The surface covered by the binder lay mostly along β-strands of the target, a MaoC domain protein from Peptoniphilus, and spread onto neighbouring loops and a short stretch of helix. It offered a mixture of aromatic, small polar and acidic side chains. The binder was an arginine-rich helical minibinder of 80 residues. All structures and binding outcomes here were computed, not measured.

Target sequence: MYLEDYFVGQTFNIDSVKITEEHILEHAKKYDPRPFHLDKSVAEKTRFKKLFASGLMTLNVCWGEWVKTKIDEKGVIAGIGMDNIRWLAPVFADDELHSILTVSEITPSVKNPHGVVKFDMVSMNQNDEIVLTLTAIVLIAKNPSI

Starting binder: MTPEQRERRIRRTARLLTRSLRRALRSYRRGEASSRQLKSYLRYLIRDLRSSPDARDYRDLIRRLEEVLERAERRDRRRR

Here is the predicted structure of the unmutated complex.
């Protein structure tokens, strides 16, 4: 989709992705090596009582599933920010995460062949608990054929 | 995912998409979205739901979306 294809309130549903323990450990080792993301015995002593995913992993997985839809692929120039990131519940192995993106704002430009689109993303687990919210800020091209 | 969890998710998704459709139609009626934008969105939703493993569970929603799309296409033909 190009800039002209978006309107405020437009919603995109992203199919579930399953979270694996292997993925939790691999991501944490490289990007967020806290003991409670790596060691079940340490994690059992936390308020969450078992190994849980890095919040950064949850963000990467859910955002990645949006990118895989290729909906914005033709128009996307660059991600330029993310605002109001909240991790509202833990994510465990075998959780199934489902995300919904809603267009919250469109800022066109008179001078430039692009505009800014804001997407509010909400990610939920298999029990309908919200695990992640954020606003993605994306630079999107105008349709060159118009 | 259990069958009960899957069914709850399908119902929630259908309610959210119905609410999104109502918002899209309101935006169109207010002139905040064009007929082209509305039709593009309706085609996306229909394609997305048809490609789902749960497409059979969305068949009534798909039919409703197709009816709205057809009405929008008829309106545009009358304007030409």

Each mutant was made from the parent, meaning the best design up to that point, and compared with it. Residues belong to the binder unless marked as the target's. The first parent, the starting design, could not be placed reliably on the target.

Predicted affinity for R12H+T13Q+Y44I: compromised. The mutant gave up a positive charge and gained a longer polar side chain in helix 1, and lost an aromatic ring in helix 2. Neither it nor the parent had a dependable binding mode, so contacts could not explain the result, and no single substitution could be blamed.

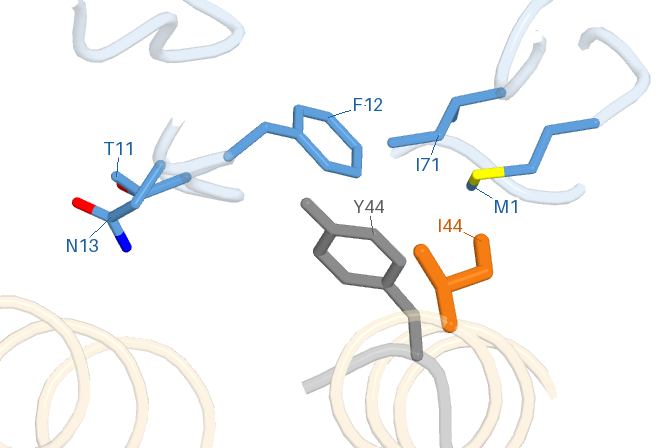
Y44I near target M1, T11, F12, N13 and I71, with the old side chain in gray, the new one in orange and target residues in blue. In every panel, a dashed line is a polar contact in that particular model; some don't hold up in repeat predictions, and the text doesn't count them.

T13V versus the parent: predicted to bind better. The binder now took up a defined position, with V13 in helix 1 resting against target N13. Valine has nearly the shape of threonine but carries a methyl in place of the hydroxyl, which may have made it easier to bury at the interface. T13V became the parent.

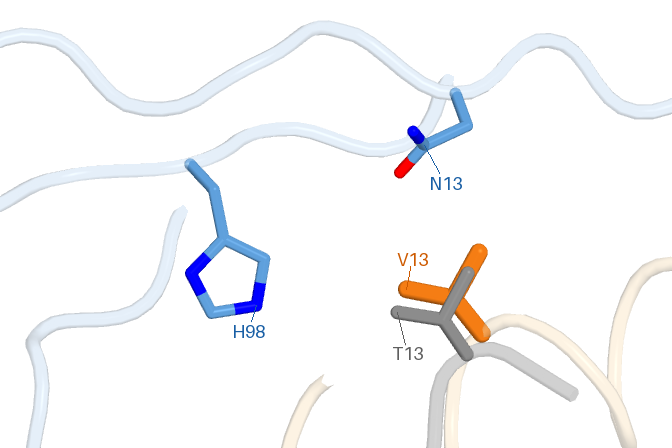
T13V with target N13 and H98.

With S20N, the binder's modelled hold on the target loosened. S20, in helix 1, had hydrogen-bonded to the backbone of target T11, whereas the mutant had no well-defined placement. Asparagine can also form hydrogen bonds, but it is larger and less comfortable in a helix, and it probably fitted poorly so close to the target strand.

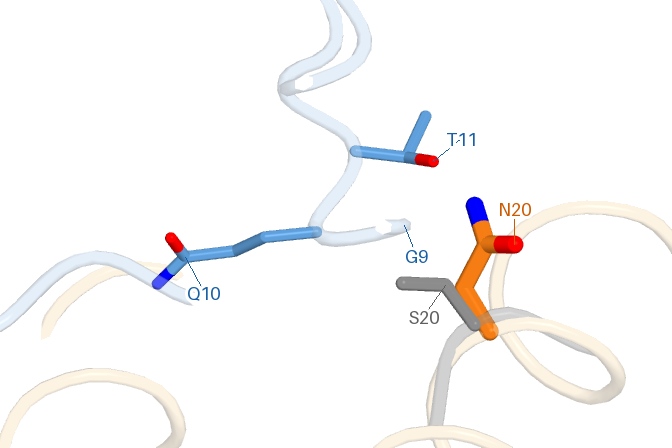
S20N laid onto the parent's pose, with target G9, Q10 and T11.

Expected affinity for R36V: compromised. R36, in helix 2, had only grazed target I146, yet with valine there the binding mode became uncertain. So faint a contact hardly explained the loss. Valine branches at its β-carbon, which tends to destabilize helices, and that may have mattered at this position.

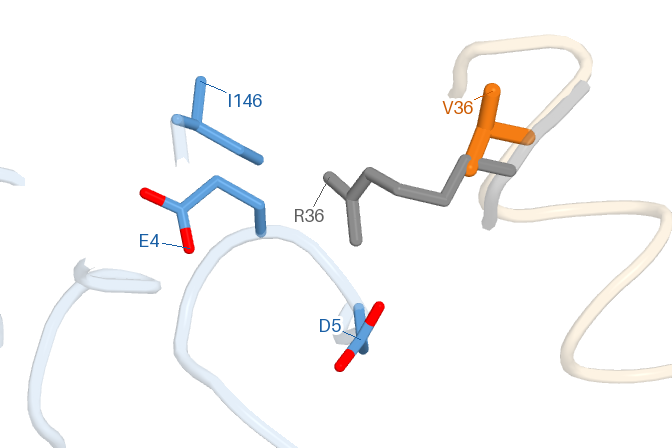
R36V with target E4, D5 and I146.

Q5M versus the parent: predicted to bind far worse. Q5, early in helix 1, had lain against target Q126 and hydrogen-bonded to target N127. The mutant no longer settled convincingly on the target. Methionine has a similar reach but lacks the amide, so a nonpolar side chain seemed a poor match for this polar patch.

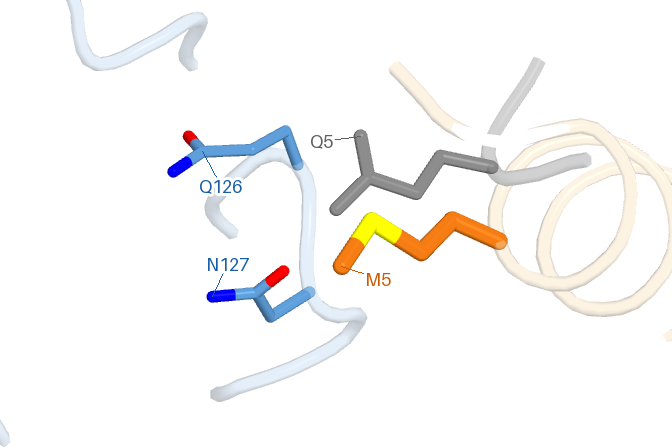
Q5M with target Q126 and N127.

With Q37Y+Y44L+S52Y, the predicted hold loosened sharply. In helix 2 of the parent, Q37 had hydrogen-bonded to the backbone of target E4 and Y6 while contacting target E4 and D5. Y44 had packed against target F12 and I71 and bonded to the backbone of target N13, and loop residue S52 had brushed target D15. The mutant could not be positioned with confidence. Losing the backbone hydrogen bonds was a plausible cause, but the substitutions were not separated.

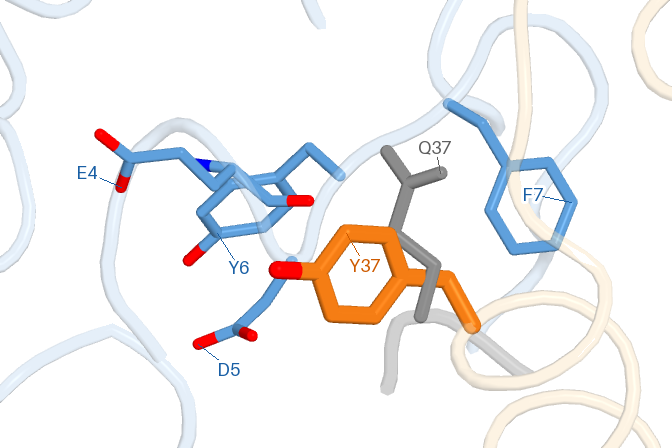
Q37Y with target E4, D5, Y6 and F7.

Computed affinity for R36S: essentially unaltered. The faint contact of R36 with target I146 disappeared, and serine found no lasting partner. The arginine's charge and length therefore appeared dispensable, which suggested that the earlier trouble came from valine itself. The parent was kept.

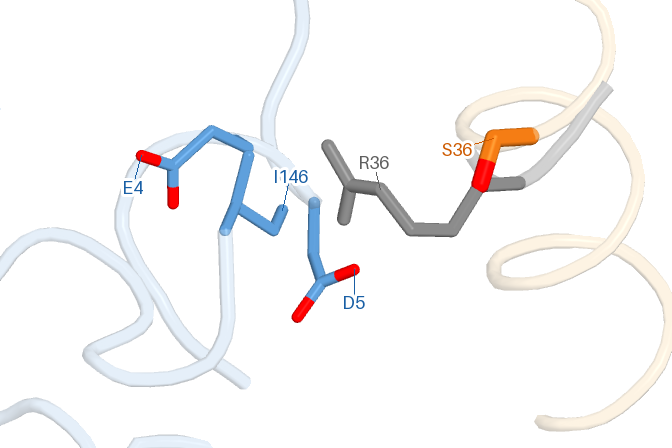
R36S with target E4, D5 and I146.

R36I versus the parent: weaker predicted binding. The parent's glancing contact with target I146 gave way to an unresolved binding mode, as it had with valine. Both isoleucine and valine are hydrophobic and β-branched, while the tolerated serine is neither. This peripheral position seemed to prefer a polar side chain without such a branch, though the two properties could not be told apart.

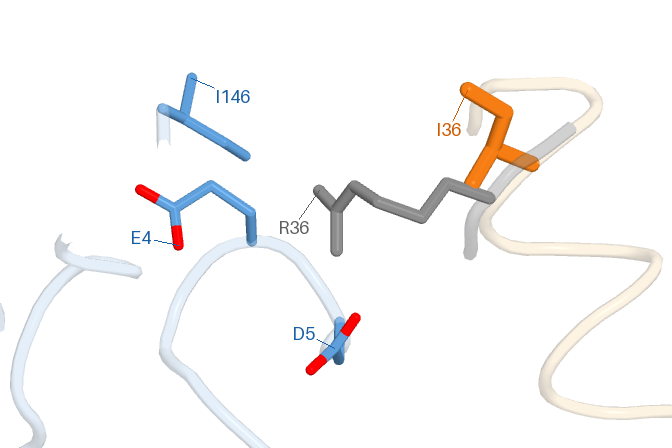
R36I with target E4, D5 and I146.

With R23E, the modelled hold was about the same. R23, in helix 1, had leaned on target G9, and glutamate made no persistent contact. The packing of Y41 against target T11 and the hydrogen bond from Y44 to the backbone of target N13 were also lost. The contacts did not explain why these losses cost so little. The charge reversal was not carried forward.

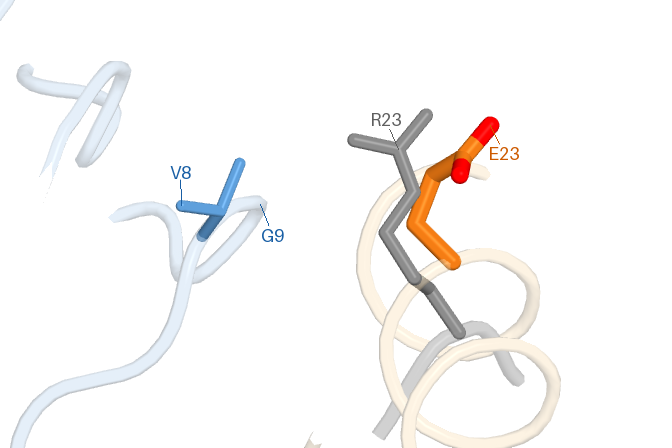
R23E with target V8 and G9.

Predicted affinity for R12H alone: compromised. From helix 1, R12 had hydrogen-bonded to target H98, packed against target M124 and formed a salt bridge with target D128. With histidine, no reliable complex emerged. Being shorter and mostly uncharged, histidine probably could not take over these roles. The same substitution may have contributed to the first mutant's result.

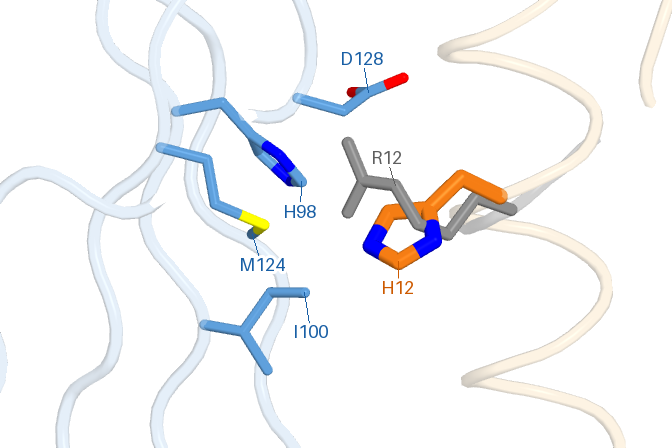
R12H with target H98, I100, M124 and D128.

R9H+R12K+Q37F versus the parent: far worse in predicted binding. R9, in helix 1, had hydrogen-bonded to target S16 and lain against target H98. R12 had engaged target H98, M124 and D128, and Q37 had held the backbone of target E4 and Y6. The mutant's placement was uncertain. Phenylalanine cannot reproduce an amide's hydrogen bonds, and both arginine replacements were shorter, so polar anchors on both helices may have been lost together.

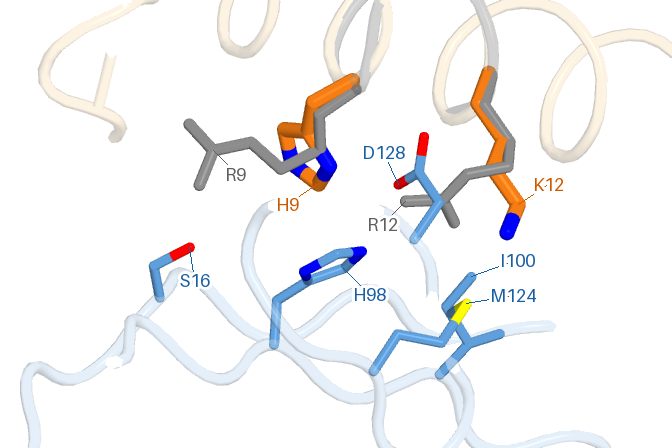
R9H and R12K laid onto the parent's pose, with target S16, H98, I100, M124 and D128.

With R47F, the computed hold became much looser. R47, in helix 2, had no consistent partner on the target, yet the mutant lost its defined binding mode. Direct contacts offered no explanation. Exchanging a charged, helix-friendly residue for a bulky hydrophobic ring may have disturbed the binder itself.

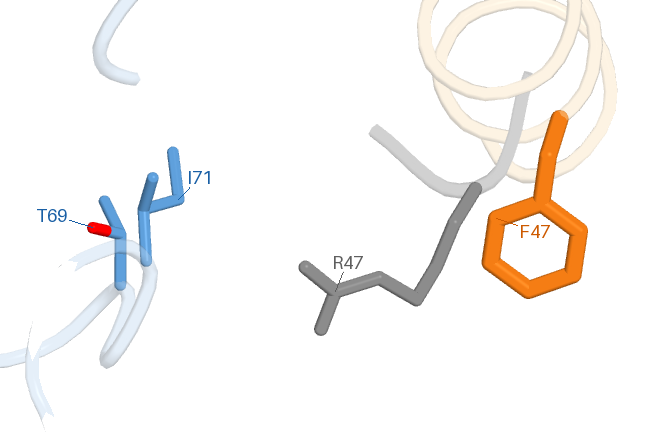
R47F with target T69 and I71.

Expected affinity for L17S: improved. L17, in helix 1, had just reached target T11, and serine made an equally light contact with target N13. The larger changes lay elsewhere: R9 gained a salt bridge with target D15, R12 a hydrogen bond to target S16, and S20 one to target N13. Meanwhile M1 stopped packing against target E96 and Q126, and Q5 against target Q126. The smaller side chain may have let helix 1 reseat along the strand. L17S joined T13V in the parent.

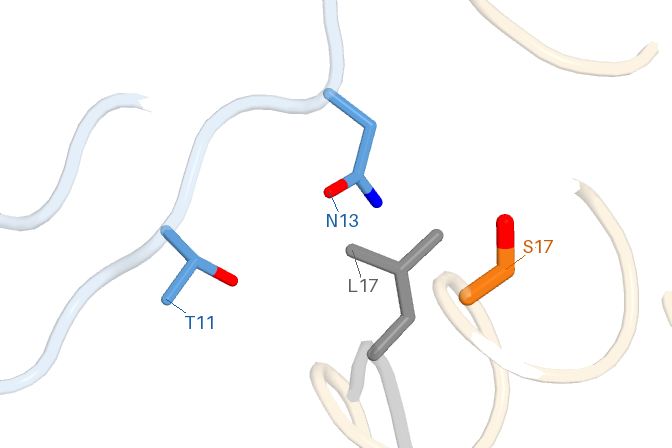
L17S with target T11 and N13.

R12K versus the new parent: predicted to bind far worse. R12 had hydrogen-bonded to target S16 and rested on target H98. Lysine instead bonded to target H98 and formed a salt bridge with target D128, packing against both. Y44 gained a hydrogen bond to the backbone of target N13, but R9 lost its salt bridge with target D15. Positive charge alone was apparently not enough, and arginine's broad, flat guanidinium group may have organized this polar network in a way lysine could not.

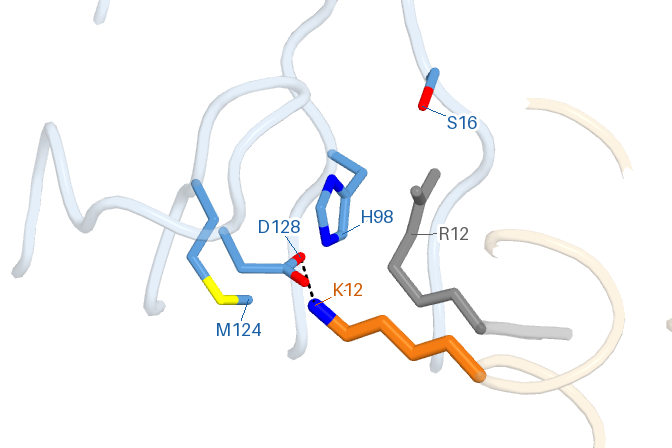
R12K with target S16, H98, M124 and D128.

With S20A, the predicted hold tightened. S20 had hydrogen-bonded to target T11 and N13, while alanine only skimmed target T11, so the contacts alone did not account for the gain. Alanine favors helices and has no hydroxyl to strip of water on binding, which may have outweighed the lost bonds. Together with S20N, this suggested that small size and helix stability mattered more here than hydrogen bonding. S20A was carried forward.

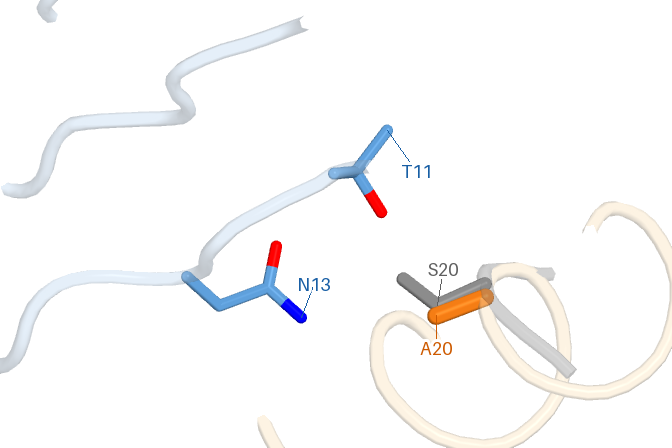
S20A with target T11 and N13.

Modelled affinity for R47L: compromised. Neither arginine nor leucine kept up any contact with the target, so the interface again gave no reason. Leucine suits helices well, which left loss of charge or added hydrophobic surface as the likelier problem shared with R47F.

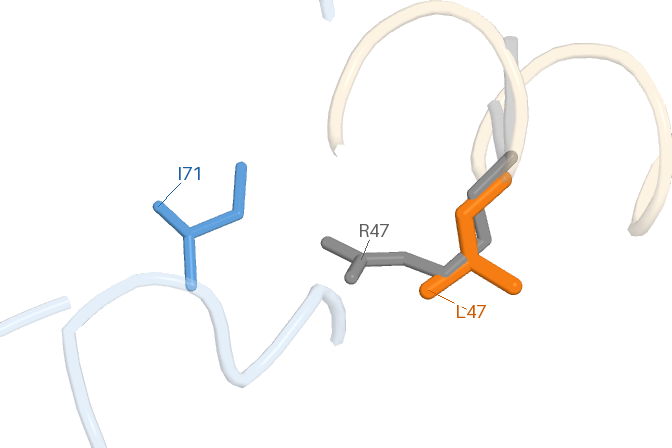
R47L with target I71.

Q5E versus the parent: about equivalent in predicted binding. In this parent Q5 only brushed target E96, and glutamate put a negative charge close to that acidic residue. Any repulsion was perhaps softened by solvent at the rim of the site. The position thus accepted another polar residue where methionine had fared badly, although on a different parent. Q5 was retained.

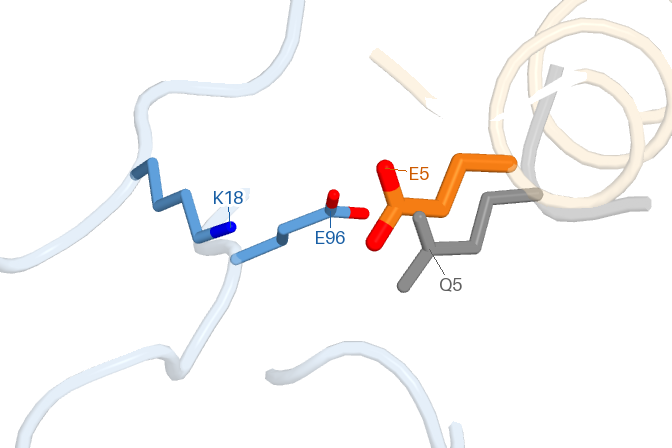
Q5E with target K18 and E96.

With R12I+L16T+E32F, the expected hold loosened greatly. I12 still packed against target H98 but lacked the arginine's hydrogen bond to target S16. L16, in helix 1, had covered target N13 and I100, whereas threonine reached only target I100. Loop position 32 grazed target F7 before and after. R15 gained a salt bridge with target D128 and S27 a hydrogen bond to the backbone of target V8, while R9 lost its pairing with target D15. That loss echoed R12K and made R12I a suspect, but its share was not isolated.

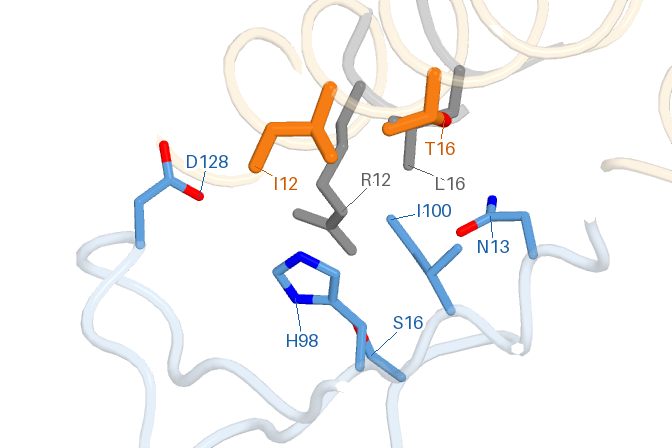
R12I and L16T with target N13, S16, H98, I100 and D128.

Predicted affinity for S40Q+Y44M+I46R: improved. All three positions lay in helix 2. S40 had made marginal contact with target M1 and D5, and the longer glutamine packed against target D5. Y44 had spread over target M1, F12 and I71, while methionine kept only target F12. Position 46 had no stable target contact in either form. The R15 salt bridge with target D128 and the S27 bond to the backbone of target V8 appeared here too, but having also arisen in the previous mutant, they were no guarantee of a gain. Longer reach at 40, flexibility at 44 or added polarity at 46 could each have helped. The three were kept together.

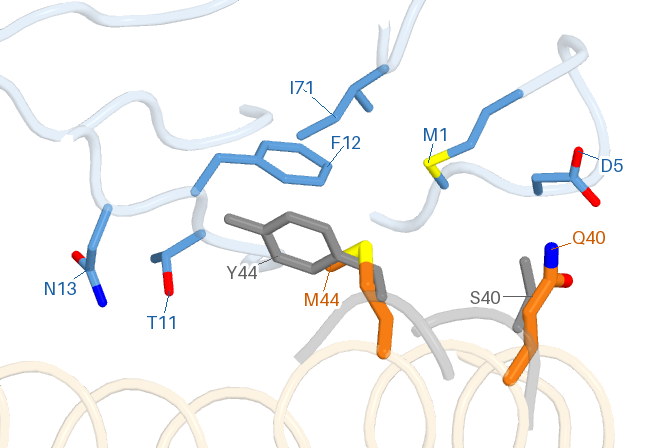
Y44M and S40Q with target M1, D5, T11, F12, N13 and I71.

The best design overall was therefore T13V+L17S+S20A+S40Q+Y44M+I46R. It was predicted to bind far better than the starting design, and its interface was modelled with confidence.

Final binder: MTPEQRERRIRRVARLSTRALRRALRSYRRGEASSRQLKQYLRMLRRDLRSSPDARDYRDLIRRLEEVLERAERRDRRRR

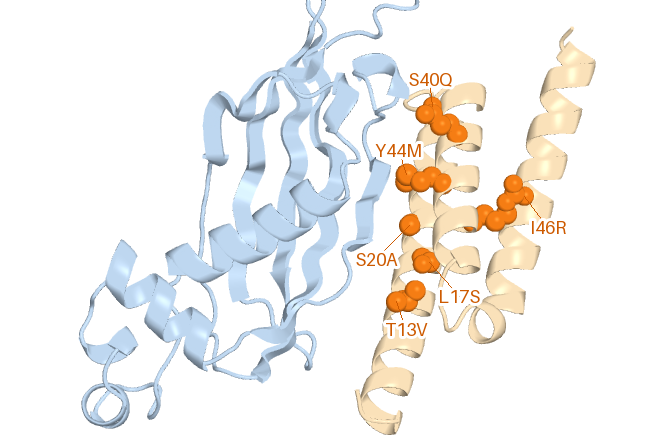
The whole final complex, with the target in pale blue, the binder in pale orange and side chains that differ from the start as orange spheres.

The predictions favored a binder whose first helix presented arginines to the target's acidic loops. In the final model, R9 and R12 paired with target D15, R12 also lay against target H98, and R15 paired with target D128. Arginine at 12 was the best-supported requirement, since even lysine could not replace it. Further along, L16 supplied aliphatic bulk against target N13 and I100, and R23 rested on target T11, though it tolerated glutamate in an earlier parent. Valine at 13, serine at 17 and alanine at 20 each improved predicted binding without being principal final contacts, which suggested that compact side chains suited the face next to the target strand.

Target F7 was surrounded by A24, S27, A33, Q37 and Y41. Polar side chains in this group also bonded to the target's backbone: S27 to target V8, Q37 to target E4 and Y6, and Y41 to target T11. Y41 further engaged target Q10 and the side chain of target T11, while Q40 met target D5 and the hydrophobic M44 met target F12. These preferences rested on the final model and on combined substitutions, so they were less firmly established.

The predictions disfavored replacing R12, putting asparagine at 20, or introducing the hydrophobic residues tried at 5, 36 and 47, even where the original side chain had little or no contact with the target. They favored arginines facing the acidic loops, small residues close to the strand, packing and backbone hydrogen bonds around target F7, and a rim that stayed polar.